The target is mouse StAR-related lipid transfer protein 4 (Stard4).

Target sequence (residues unprefixed): ASISTKLQNTLIQYHSIKEDEWRVAKKVKDVTVWRKPSEEFNGYLYKAQGVMDDVVNNVIDHIRPGPWRLDWDRLMTSLDVLEHFEENCCVMRYTTAGQLLNIISPREFVDFSYTVGYEEGLLSCGVSVEWSETRPEFVRGYNHPCGWFCVPLKDSPSQSLLTGYIQTDLRGMIPQSAVDTAMASTLANFYSDLRKGLR

Starting antibody Fv (heavy chain H:, light chain L:, each numbered sequentially): VH: QVQLQESGPGLVKPSQTLSLTCTVSGYSISSGYYWGWIRQHPGKGLEWIGSIYHSGSTYYNPSLKSLVTISADTSKNQFSLKLSSVTAADTAVYYCAREVDYYWSEGYMDVWGQGTTVTVSS VL: DIQMTQSPSSVSASVGDRVTITCKASQGINSYLAWYQQKPGKAPEPLIYAASYLQSGVPSRFSGSGSGTDFTLTISSLQPEDFATYYCQQSYSTPYTFGQGTKLEIK

Folding the sequences together gives this model.
């Protein structure tokens, strides 16, 4: 199977994980973040969910690789499309700002990105790929299968439900408590920053 | 340097609406952060009332949600609290505060006003 | 709602003493905890965020520790300006909630 098909199937599997397997990690301002141990690495698989005051296509267009991501995402400091395969898939390289008074130094990621239909909405998913070029100012992190499901709200057609699955190996020597604090906060802030960016 | 100052009546009769305004200087409320109200009851400590983002998104303590309204006026660099149908239990010192909206310290109040005492009495 | 319980309610101490104040959450809140200092007639002032990080300008004699449900604020060598009431606050979930306060008095 293609990398895109395997990635899509993995995210659909995560989306089927029963509610009682998740533990709440943070719950603020109408966003809930959960986590469970990752099967991919020594760390956590995070789930986040919240309602967006916009339609699926616009929400996902602001999340997927594209011209608007850097306008709203305060964590992301750069984004380059390295290879473009189709309109819905590419390899991108992006960087993140330092966190927790630079206890988590700036990271870079090189990810395969794939966007596809899911029920009445969209799934935008990704996974890190090997890329030999490194830069000394960044630690190369690794995203295990991750993605964002966005579907319309049935009773409110101008709104959508955004659900994310994130499992990032930040690499390097970082205390686990700092990783855990940063990951849950980053996911909660993702929603608030996206809401501000959608207008 | 960011400064917050509460203003409004110090005495309110039961069943009336308490109305307070926070004036912000040294920072534009349209530039970020959440802007919140906290009250301190005599002998009981601090209670978060709610917070607003300048675009109008509001978040309220569920215990007060049906009685409270927080609004922002970015042209005056102010945000306001209205609390309806007050009782003696609403007697408190009311503080406005800037709530951090970024990264690992979200919900942390990094700048506070001086506070204004509100007494609810016949 | 997450209940925050502080201990002790008050403590008497002398200048130079080491003072420890505790805060207990009714459920796990990771490290989403802040500490504030309030002097009589004044607003609370920020001291510590994320359980252990000092606000800019806060003297190094203040320190915070803990995660999960149990948190501690320590003043390593008490100074005259440290006599105040101290509050903890969780930011793990809304509504945000505060401890009932610990009053630190001069002996």
């Amino acid at each position: 199977a293609s990398i895109s098909t395997k990635l899509q199937n993995t995210l659909i599997q995560y989306h089927s994980i029963k509610e009682d397997e998740w533990r709440v990690a943070k719950k603020v301002k109408d966003v809930t973040v959960w986590r469970k141990p990752s099967e991919e690495f020594n760390g956590y698989l995070y789930k986040a969910q919240g309602v967006m005051d916009d339609v699926v296509n616009n929400v996902i267009d602001h999340i997927r690789p594209g011209p608007w991501r850097l306008d709203w995402d305060r964590l992301m400091t750069s984004l380059d499309v390295l290879e473009h395969f189709e309109e819905n898939c590419c390899v991108m390289r992006y960087t993140t700002a330092g966190q927790l008074l630079n206890i988590i130094s700036p990271r870079e990621f090189v990810d395969f990105s794939y966007t596809v239909g899911y029920e009445e909405g969209l799934l935008s998913c990704g996974v890190s790929v090997e890329w030999s070029e490194t830069r000394p100012e960044f630690v190369r992190g690794y995203n295990h299968p991750c993605g964002w499901f966005c579907v319309p709200l049935k009773d409110s057609p101008s709104q959508s439900l955004l659900t994310g699955y994130i499992q990032t190996d930040l690499r390097g020597m970082i205390p686990q408590s700092a990783v855990d604090t940063a990951m849950a906060s980053t996911l909660a802030n993702f929603y608030s920053d996206l809401r501000k960016g959608l207008r | 340097q960011v400064q917050l100052q509460e203003s409004g009546p110090g005495l309110v009769k039961p069943s009336q609406t308490l109305s307070l305004t926070c004036t912000v200087s040294g920072y534009s409320i349209s530039s970020g952060y959440y802007w919140g109200w906290i009250r301190q009851h005599p002998g009981k400590g601090l209670e978060w009332i709610g917070s607003i983002y300048h675009s109008g998104s509001t978040y309220y303590n569920p215990s007060l949600k049906s009685l409270v309204t927080i609004s922002a006026d970015t042209s005056k660099n102010q945000f306001s609290l209205k609390l309806s149908s007050v009782t003696a239990a609403d007697t408190a010192v009311y503080y406005c505060a800037r709530e951090v909206d970024y990264y690992w310290s979200e919900g942390y109040m990094d700048v506070w006003g001086q506070g204004t005492t509100v007494t609810v009495s016949s | 709602d997450i209940q925050m319980t502080q201990s002790p309610s008050s403590v008497s101490a002398s200048v130079g003493d080491r003072v420890t104040i505790t805060c207990k959450a009714s459920q796990g809140i990771n490290s989403y905890l802040a500490w504030y200092q309030q002097k009589p007639g004044k607003a609370p002032e920020p001291l510590i965020y994320a359980a252990s990080y000092l606000q800019s300008g806060v003297p190094s004699r203040f320190s915070g520790s803990g995660s999960g449900t149990d948190f501690t604020l320590t003043i390593s060598s008490l100074q005259p300006e440290d006599f105040a009431t101290y509050y903890c606050q969780q930011s793990y979930s809304t509504p945000y909630t505060f401890g009932q306060g610990t009053k630190l008095e001069i002996k």

All structures and binding effects described here are predicted by computer, and none is measured in a laboratory.

What does H:Y59H do in CDR-H2?

Result: Predicted binding is far weaker. H:Tyr59 rests against Lys29 in a target loop, and the smaller histidine may cover the lysine's hydrocarbon stem less well. The edited antibody cannot be placed reliably, so its contacts are unknown. The starting antibody remains the working design.

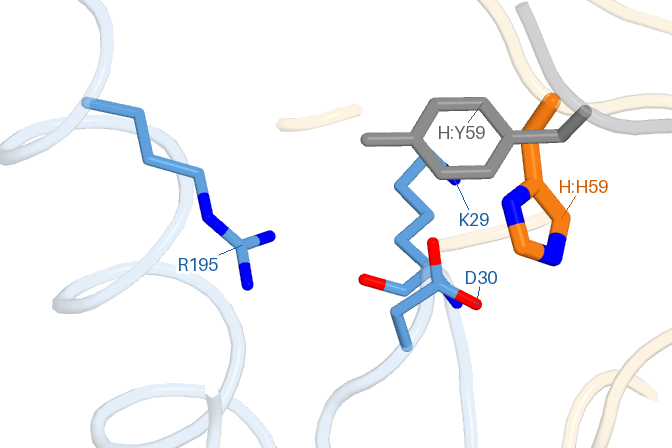
H:Y59H with Lys29, Asp30 and Arg195, showing the old side chain in gray, the new in orange and target residues in blue. Each close-up shows one of several predicted models, with close polar atoms joined by dashes; only those that persist from model to model count as bonds in the text.

How does a design with H:S57E, H:W104D and L:S93E fare?

Result: It slightly underperforms in silico and is dropped. In CDR-H3, H:Asp104 keeps the tryptophan's contact with Leu100 but loses Thr181. H:Glu57 only grazes the area around Arg195 and Lys196, while L:Glu93 lies against Lys27 as the serine does. Neither glutamate forms a salt bridge, so there may be little to offset losses such as the backbone hydrogen bond from H:Tyr103 to Asn189.

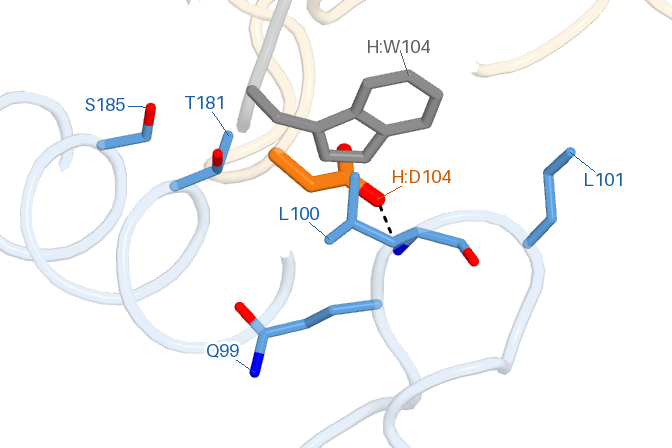
H:W104D with Gln99, Leu100 and Thr181.

What follows from H:Y103L in CDR-H3?

Result: The edit is predicted to boost binding and enters the working design. The tyrosine touches Leu75 and hydrogen-bonds through its backbone to Asn189. Leucine instead sits against Gln99 and Asn189, and the backbone of H:Asp101 takes over the bond to Asn189. The smaller side chain may fit this arrangement of the loop more easily.

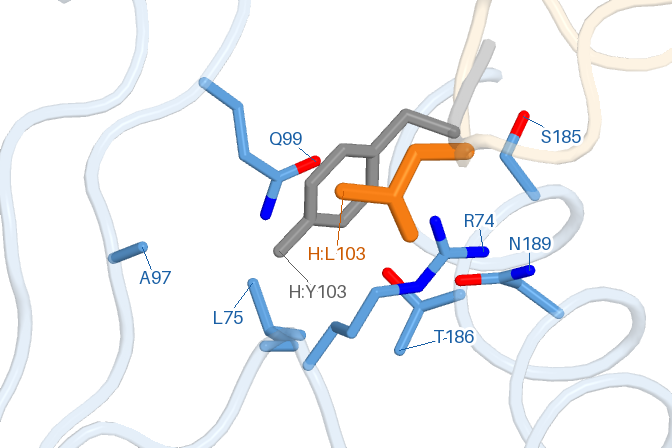
H:Y103L with Leu75, Gln99 and Asn189.

What if CDR-H3 takes H:L103Y, H:W104E and H:S105G?

Result: Predicted binding is weaker, and the edits are discarded. The restored tyrosine touches Gln99 but not Asn189. H:Glu104 gives up the tryptophan's contact with Gln99 while hydrogen-bonding to the Leu100 backbone, and H:Gly105, like the serine, makes no lasting contact. H:Asp101 loses its salt bridge to Lys196 and L:Tyr32 its hydrogen bonds to Ser185, which may explain the decline.

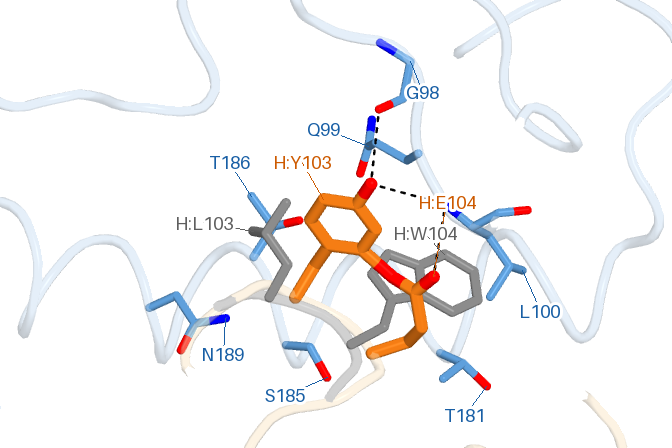
H:L103Y and H:W104E with Gln99, Leu100 and Asn189.

How do H:L103Y and H:W104L work together?

Result: The pair underperforms in silico, leaving the working design unchanged. H:Tyr103 meets Leu75 and Gln99, while H:Leu104 keeps a nonpolar contact with Leu100 and trades Gln99 for Thr181. The backbone bond from H:Asp101 to Asn189 disappears. Undoing the earlier leucine edit could account for the loss, so the effect of H:Leu104 itself is unclear.

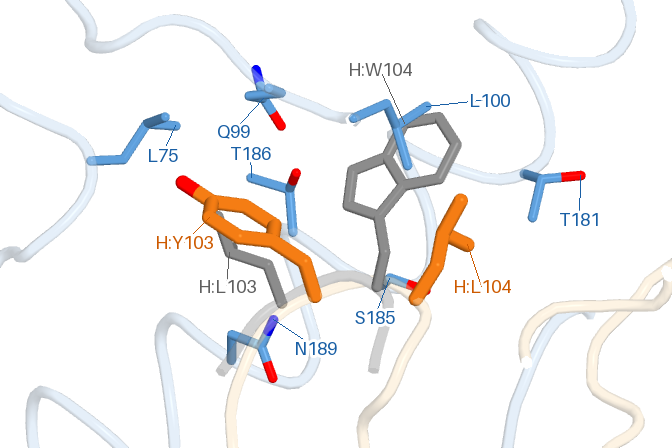
H:L103Y and H:W104L with Leu75, Gln99, Leu100 and Thr181.

What about H:V100P, H:L103Y and H:W104D?

Result: These edits are predicted to diminish binding and are set aside. H:Pro100, like the valine, has no steady contact, though proline may constrain the loop. H:Tyr103 lies against Leu75 and Thr186 with a backbone bond to Ser185, and H:Asp104 touches Leu100. H:Asp101 loses its backbone bond to Arg74 and its salt bridge to Lys196, a plausible cost.

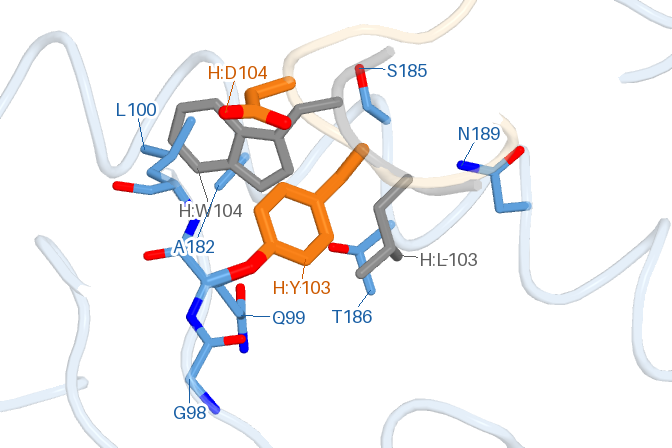
H:L103Y and H:W104D with Leu100, Ser185 and Thr186.

What about H:Y102S, H:L103Y and H:W104D?

Result: Predicted binding is much stronger, and this becomes the working design. Where H:Tyr102 leans on Arg74, H:Ser102 bonds through its backbone to Asn189. H:Tyr103 now nestles among Arg74, Leu75, Ala97 and Gln99, hydrogen-bonding to the Gly98 backbone and, through its own backbone, to Asn189. H:Asp104 touches Gln99 and bonds to the Leu100 backbone.

H:Tyr103 and H:Asp104 also occur together in earlier designs that underperform, which suggests that the small serine gives the neighboring ring room to settle. No design tests that edit alone, however.

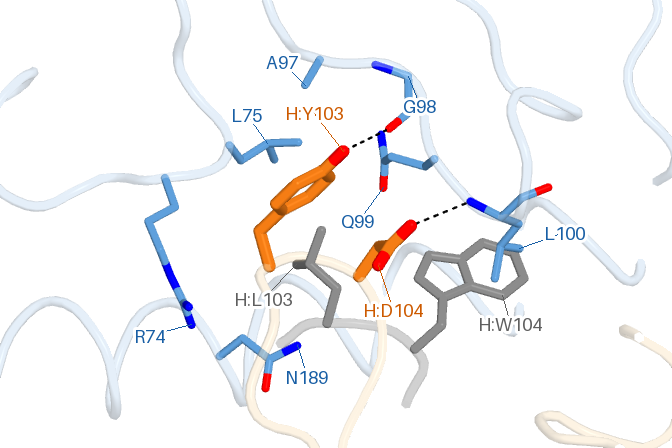
H:L103Y and H:W104D with Arg74, Leu75, Gln99 and Leu100.

How does the design respond to H:S102Y and H:S105A?

Result: It underperforms by a wide margin in silico, so both serines stay. H:Tyr102 returns to Arg74 in place of the backbone bond to Asn189, and H:Tyr103 loses Arg74 and Ala97. H:Ala105 lacks the serine's faint contact with Asn189. The adjacent tyrosines may compete for space, although the alanine could also contribute.

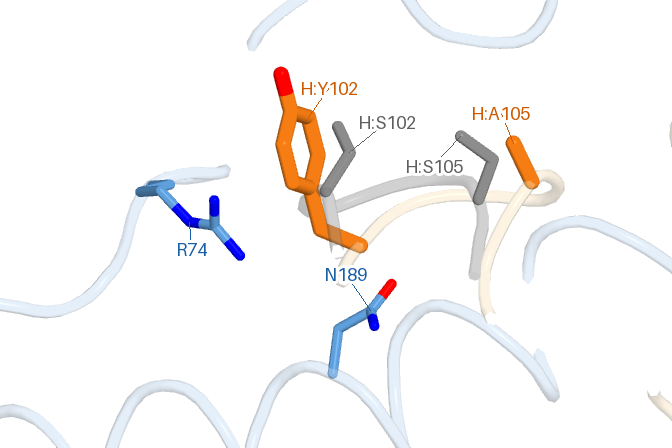
H:S102Y and H:S105A with Arg74 and Asn189.

What happens with H:Y34F, H:S102Y and L:S91A?

Result: Predicted binding is far weaker, and none is kept. In CDR-H1, H:Phe34 still touches Lys29 but loses Lys196 and, lacking a hydroxyl, the hydrogen bond to Ser192. H:Tyr102 only brushes Arg74 and Asn189. L:Ala91 preserves the bond to Lys26, which uses the binder's backbone. The heavy-chain edits therefore seem the likelier causes, though their shares cannot be separated.

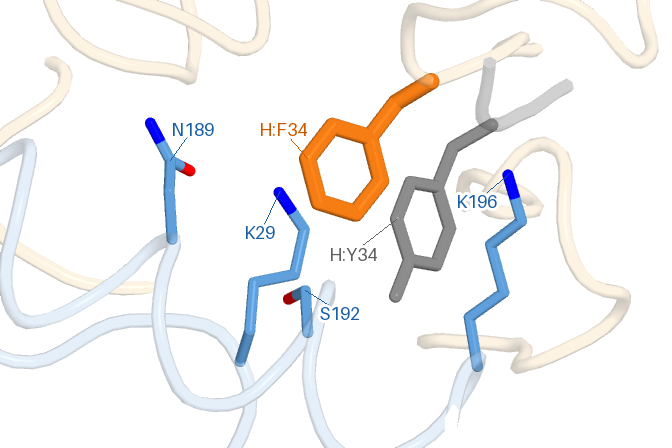
H:Y34F with Lys29, Ser192 and Lys196.

What comes of combining H:H54D, H:S102Y and L:T94F?

Result: The combination is predicted to diminish binding sharply and is rejected. In the working design, H:His54 has no lasting contact, H:Ser102 bonds to Asn189, and L:Thr94 in CDR-L3 pairs backbone to backbone with Lys27 while touching Val28. Bulky rings might disturb either CDR3 loop, but the new complex is too uncertain to show a cause.

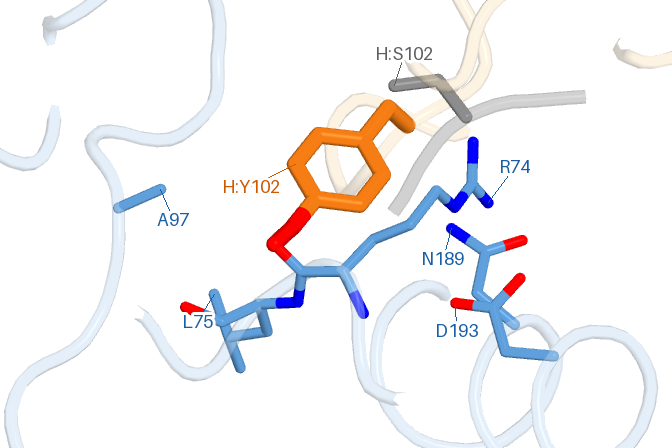
H:S102Y with Arg74, Leu75 and Asn189.

How do H:G32D, H:S102Y and L:Y96F affect the design?

Result: It greatly underperforms in silico, and the working design stands. H:Asp32 gains a salt bridge to Arg74 where glycine has no steady contact. H:Tyr102 bonds to the Gly98 backbone instead of Asn189, and H:Tyr103 loses Ala97. Without a hydroxyl, L:Phe96 cannot keep the hydrogen bond to Lys29. The new charge pair apparently fails to make up for the other changes.

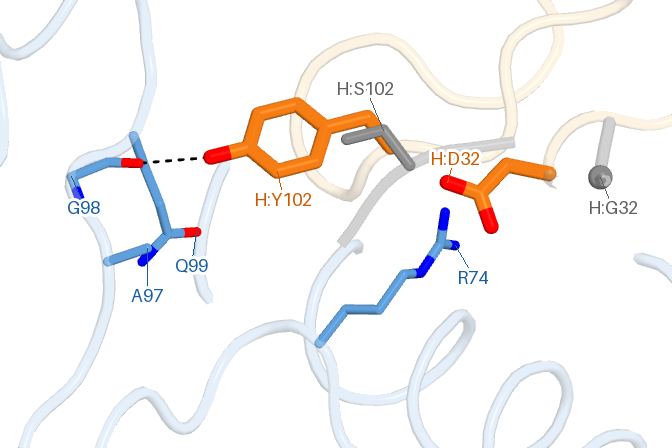
H:S102Y and H:G32D with Arg74, Ala97 and Gly98.

What does L:Y96D do on its own?

Result: Predicted binding is much weaker, so the tyrosine stays. An acid might seem a natural partner for Lys29, but L:Asp96 makes no stable target contact, and the antibody sits differently on the target. Aspartate is probably too short to replace the tyrosine's hydrogen bond or fill the space of its ring.

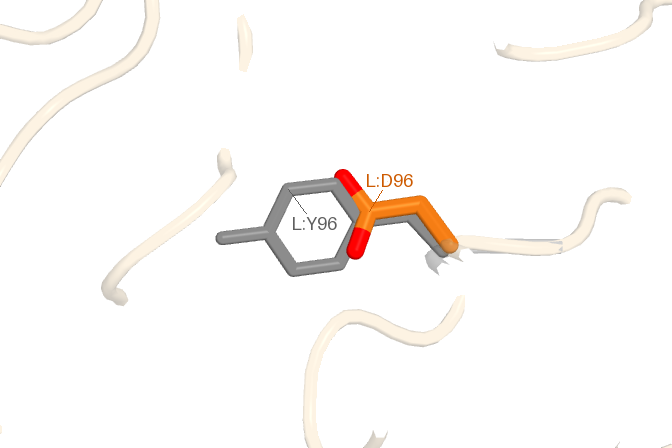
L:Y96D, with the previous binder overlaid on the new pose.

What is the effect of H:S57N, L:Y92W and L:S93Y?

Result: This design outperforms the working design in silico and replaces it. In CDR-L3, L:Tyr92 lies along the target strand from Val24 to Lys27. The larger L:Trp92 bonds to the Ala25 backbone and reaches from Lys26 to the helix residues Thr181, Ala184 and Ser185. L:Tyr93 adds Lys26 to the serine's contact with Lys27, while H:Asn57 only skims Arg195 and Lys196.

Elsewhere, H:Tyr59 gains a hydrogen bond to Arg195, while H:Tyr34 and H:Ser102 lose theirs to Ser192 and Asn189. Broader aromatic coverage of strand and helix may explain the gain, but no edit is isolated.

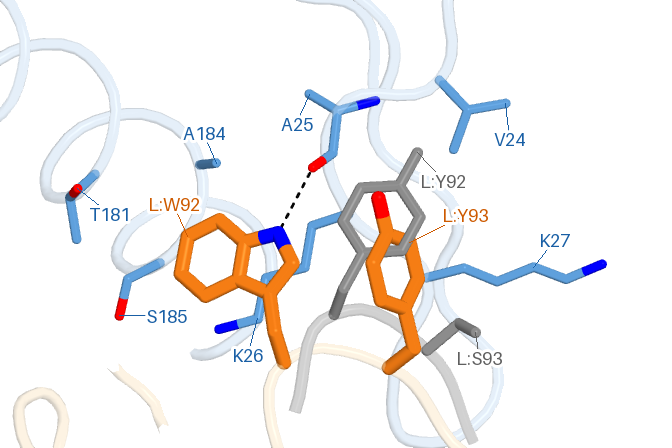
L:Y92W and L:S93Y with Ala25, Lys26, Lys27, Thr181 and Ala184.

Where do H:E99W and L:N30S lead?

Result: They are predicted to diminish binding greatly and are not adopted. H:Glu99 in CDR-H3 forms a salt bridge with Lys29, and L:Asn30 in CDR-L1 hydrogen-bonds to Thr181. Tryptophan removes the charge and adds bulk, while serine shortens the polar side chain. Either could matter, but there is no dependable model of the new contacts.

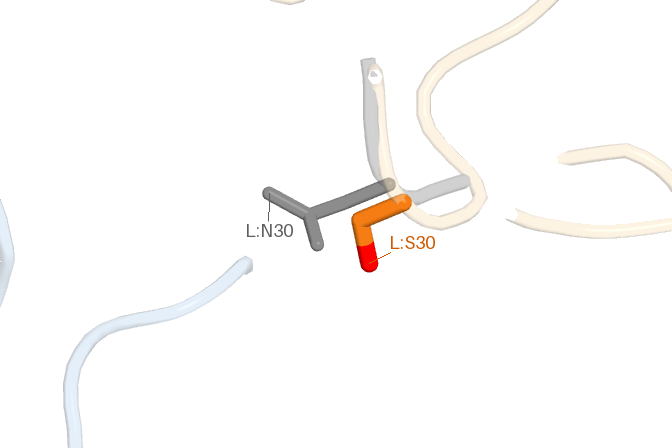
L:N30S, with the previous binder overlaid on the new pose.

Which design is best overall?

It is the one carrying H:S57N, H:Y102S, H:W104D, L:Y92W and L:S93Y. Its predicted binding is far stronger than that of the starting antibody, and its interface is modelled with confidence.

Final sequence: VH: QVQLQESGPGLVKPSQTLSLTCTVSGYSISSGYYWGWIRQHPGKGLEWIGSIYHSGNTYYNPSLKSLVTISADTSKNQFSLKLSSVTAADTAVYYCAREVDSYDSEGYMDVWGQGTTVTVSS VL: DIQMTQSPSSVSASVGDRVTITCKASQGINSYLAWYQQKPGKAPEPLIYAASYLQSGVPSRFSGSGSGTDFTLTISSLQPEDFATYYCQQSWYTPYTFGQGTKLEIK

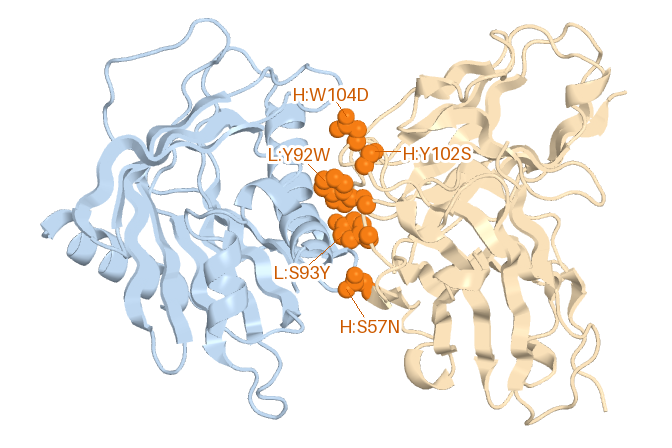
The final complex, with the target pale blue, the binder pale orange and side chains that differ from the start as orange spheres.

What does this target want from a binder?

The predictions favor acidic and aromatic partners for its basic residues. Lys29 is held by H:Glu99, the rings of H:Tyr34 and H:Tyr59, and a hydrogen bond from L:Tyr96. H:Asp101 pairs with Arg74 and Lys196, and H:Glu106 with Lys26.

In CDR-H3, they favor a combination of a small H:Ser102, an aromatic H:Tyr103 against Arg74 and Leu75, and a polar H:Asp104 at the Leu100 backbone. In CDR-L3, they favor the large rings of L:Trp92 and L:Tyr93 around Lys26, with L:Thr94 keeping its backbone pairing to Lys27.

The clearest edits to avoid are H:Y59H and L:Y96D, each of which sharply weakens predicted binding alone. Every design that restores H:Tyr102 also fares far worse, as do those removing the hydroxyl of H:Tyr34 or L:Tyr96 or the charge of H:Glu99, although all of these carry other edits. Adding an acid near a basic target residue does not guarantee a predicted gain, even when a salt bridge forms.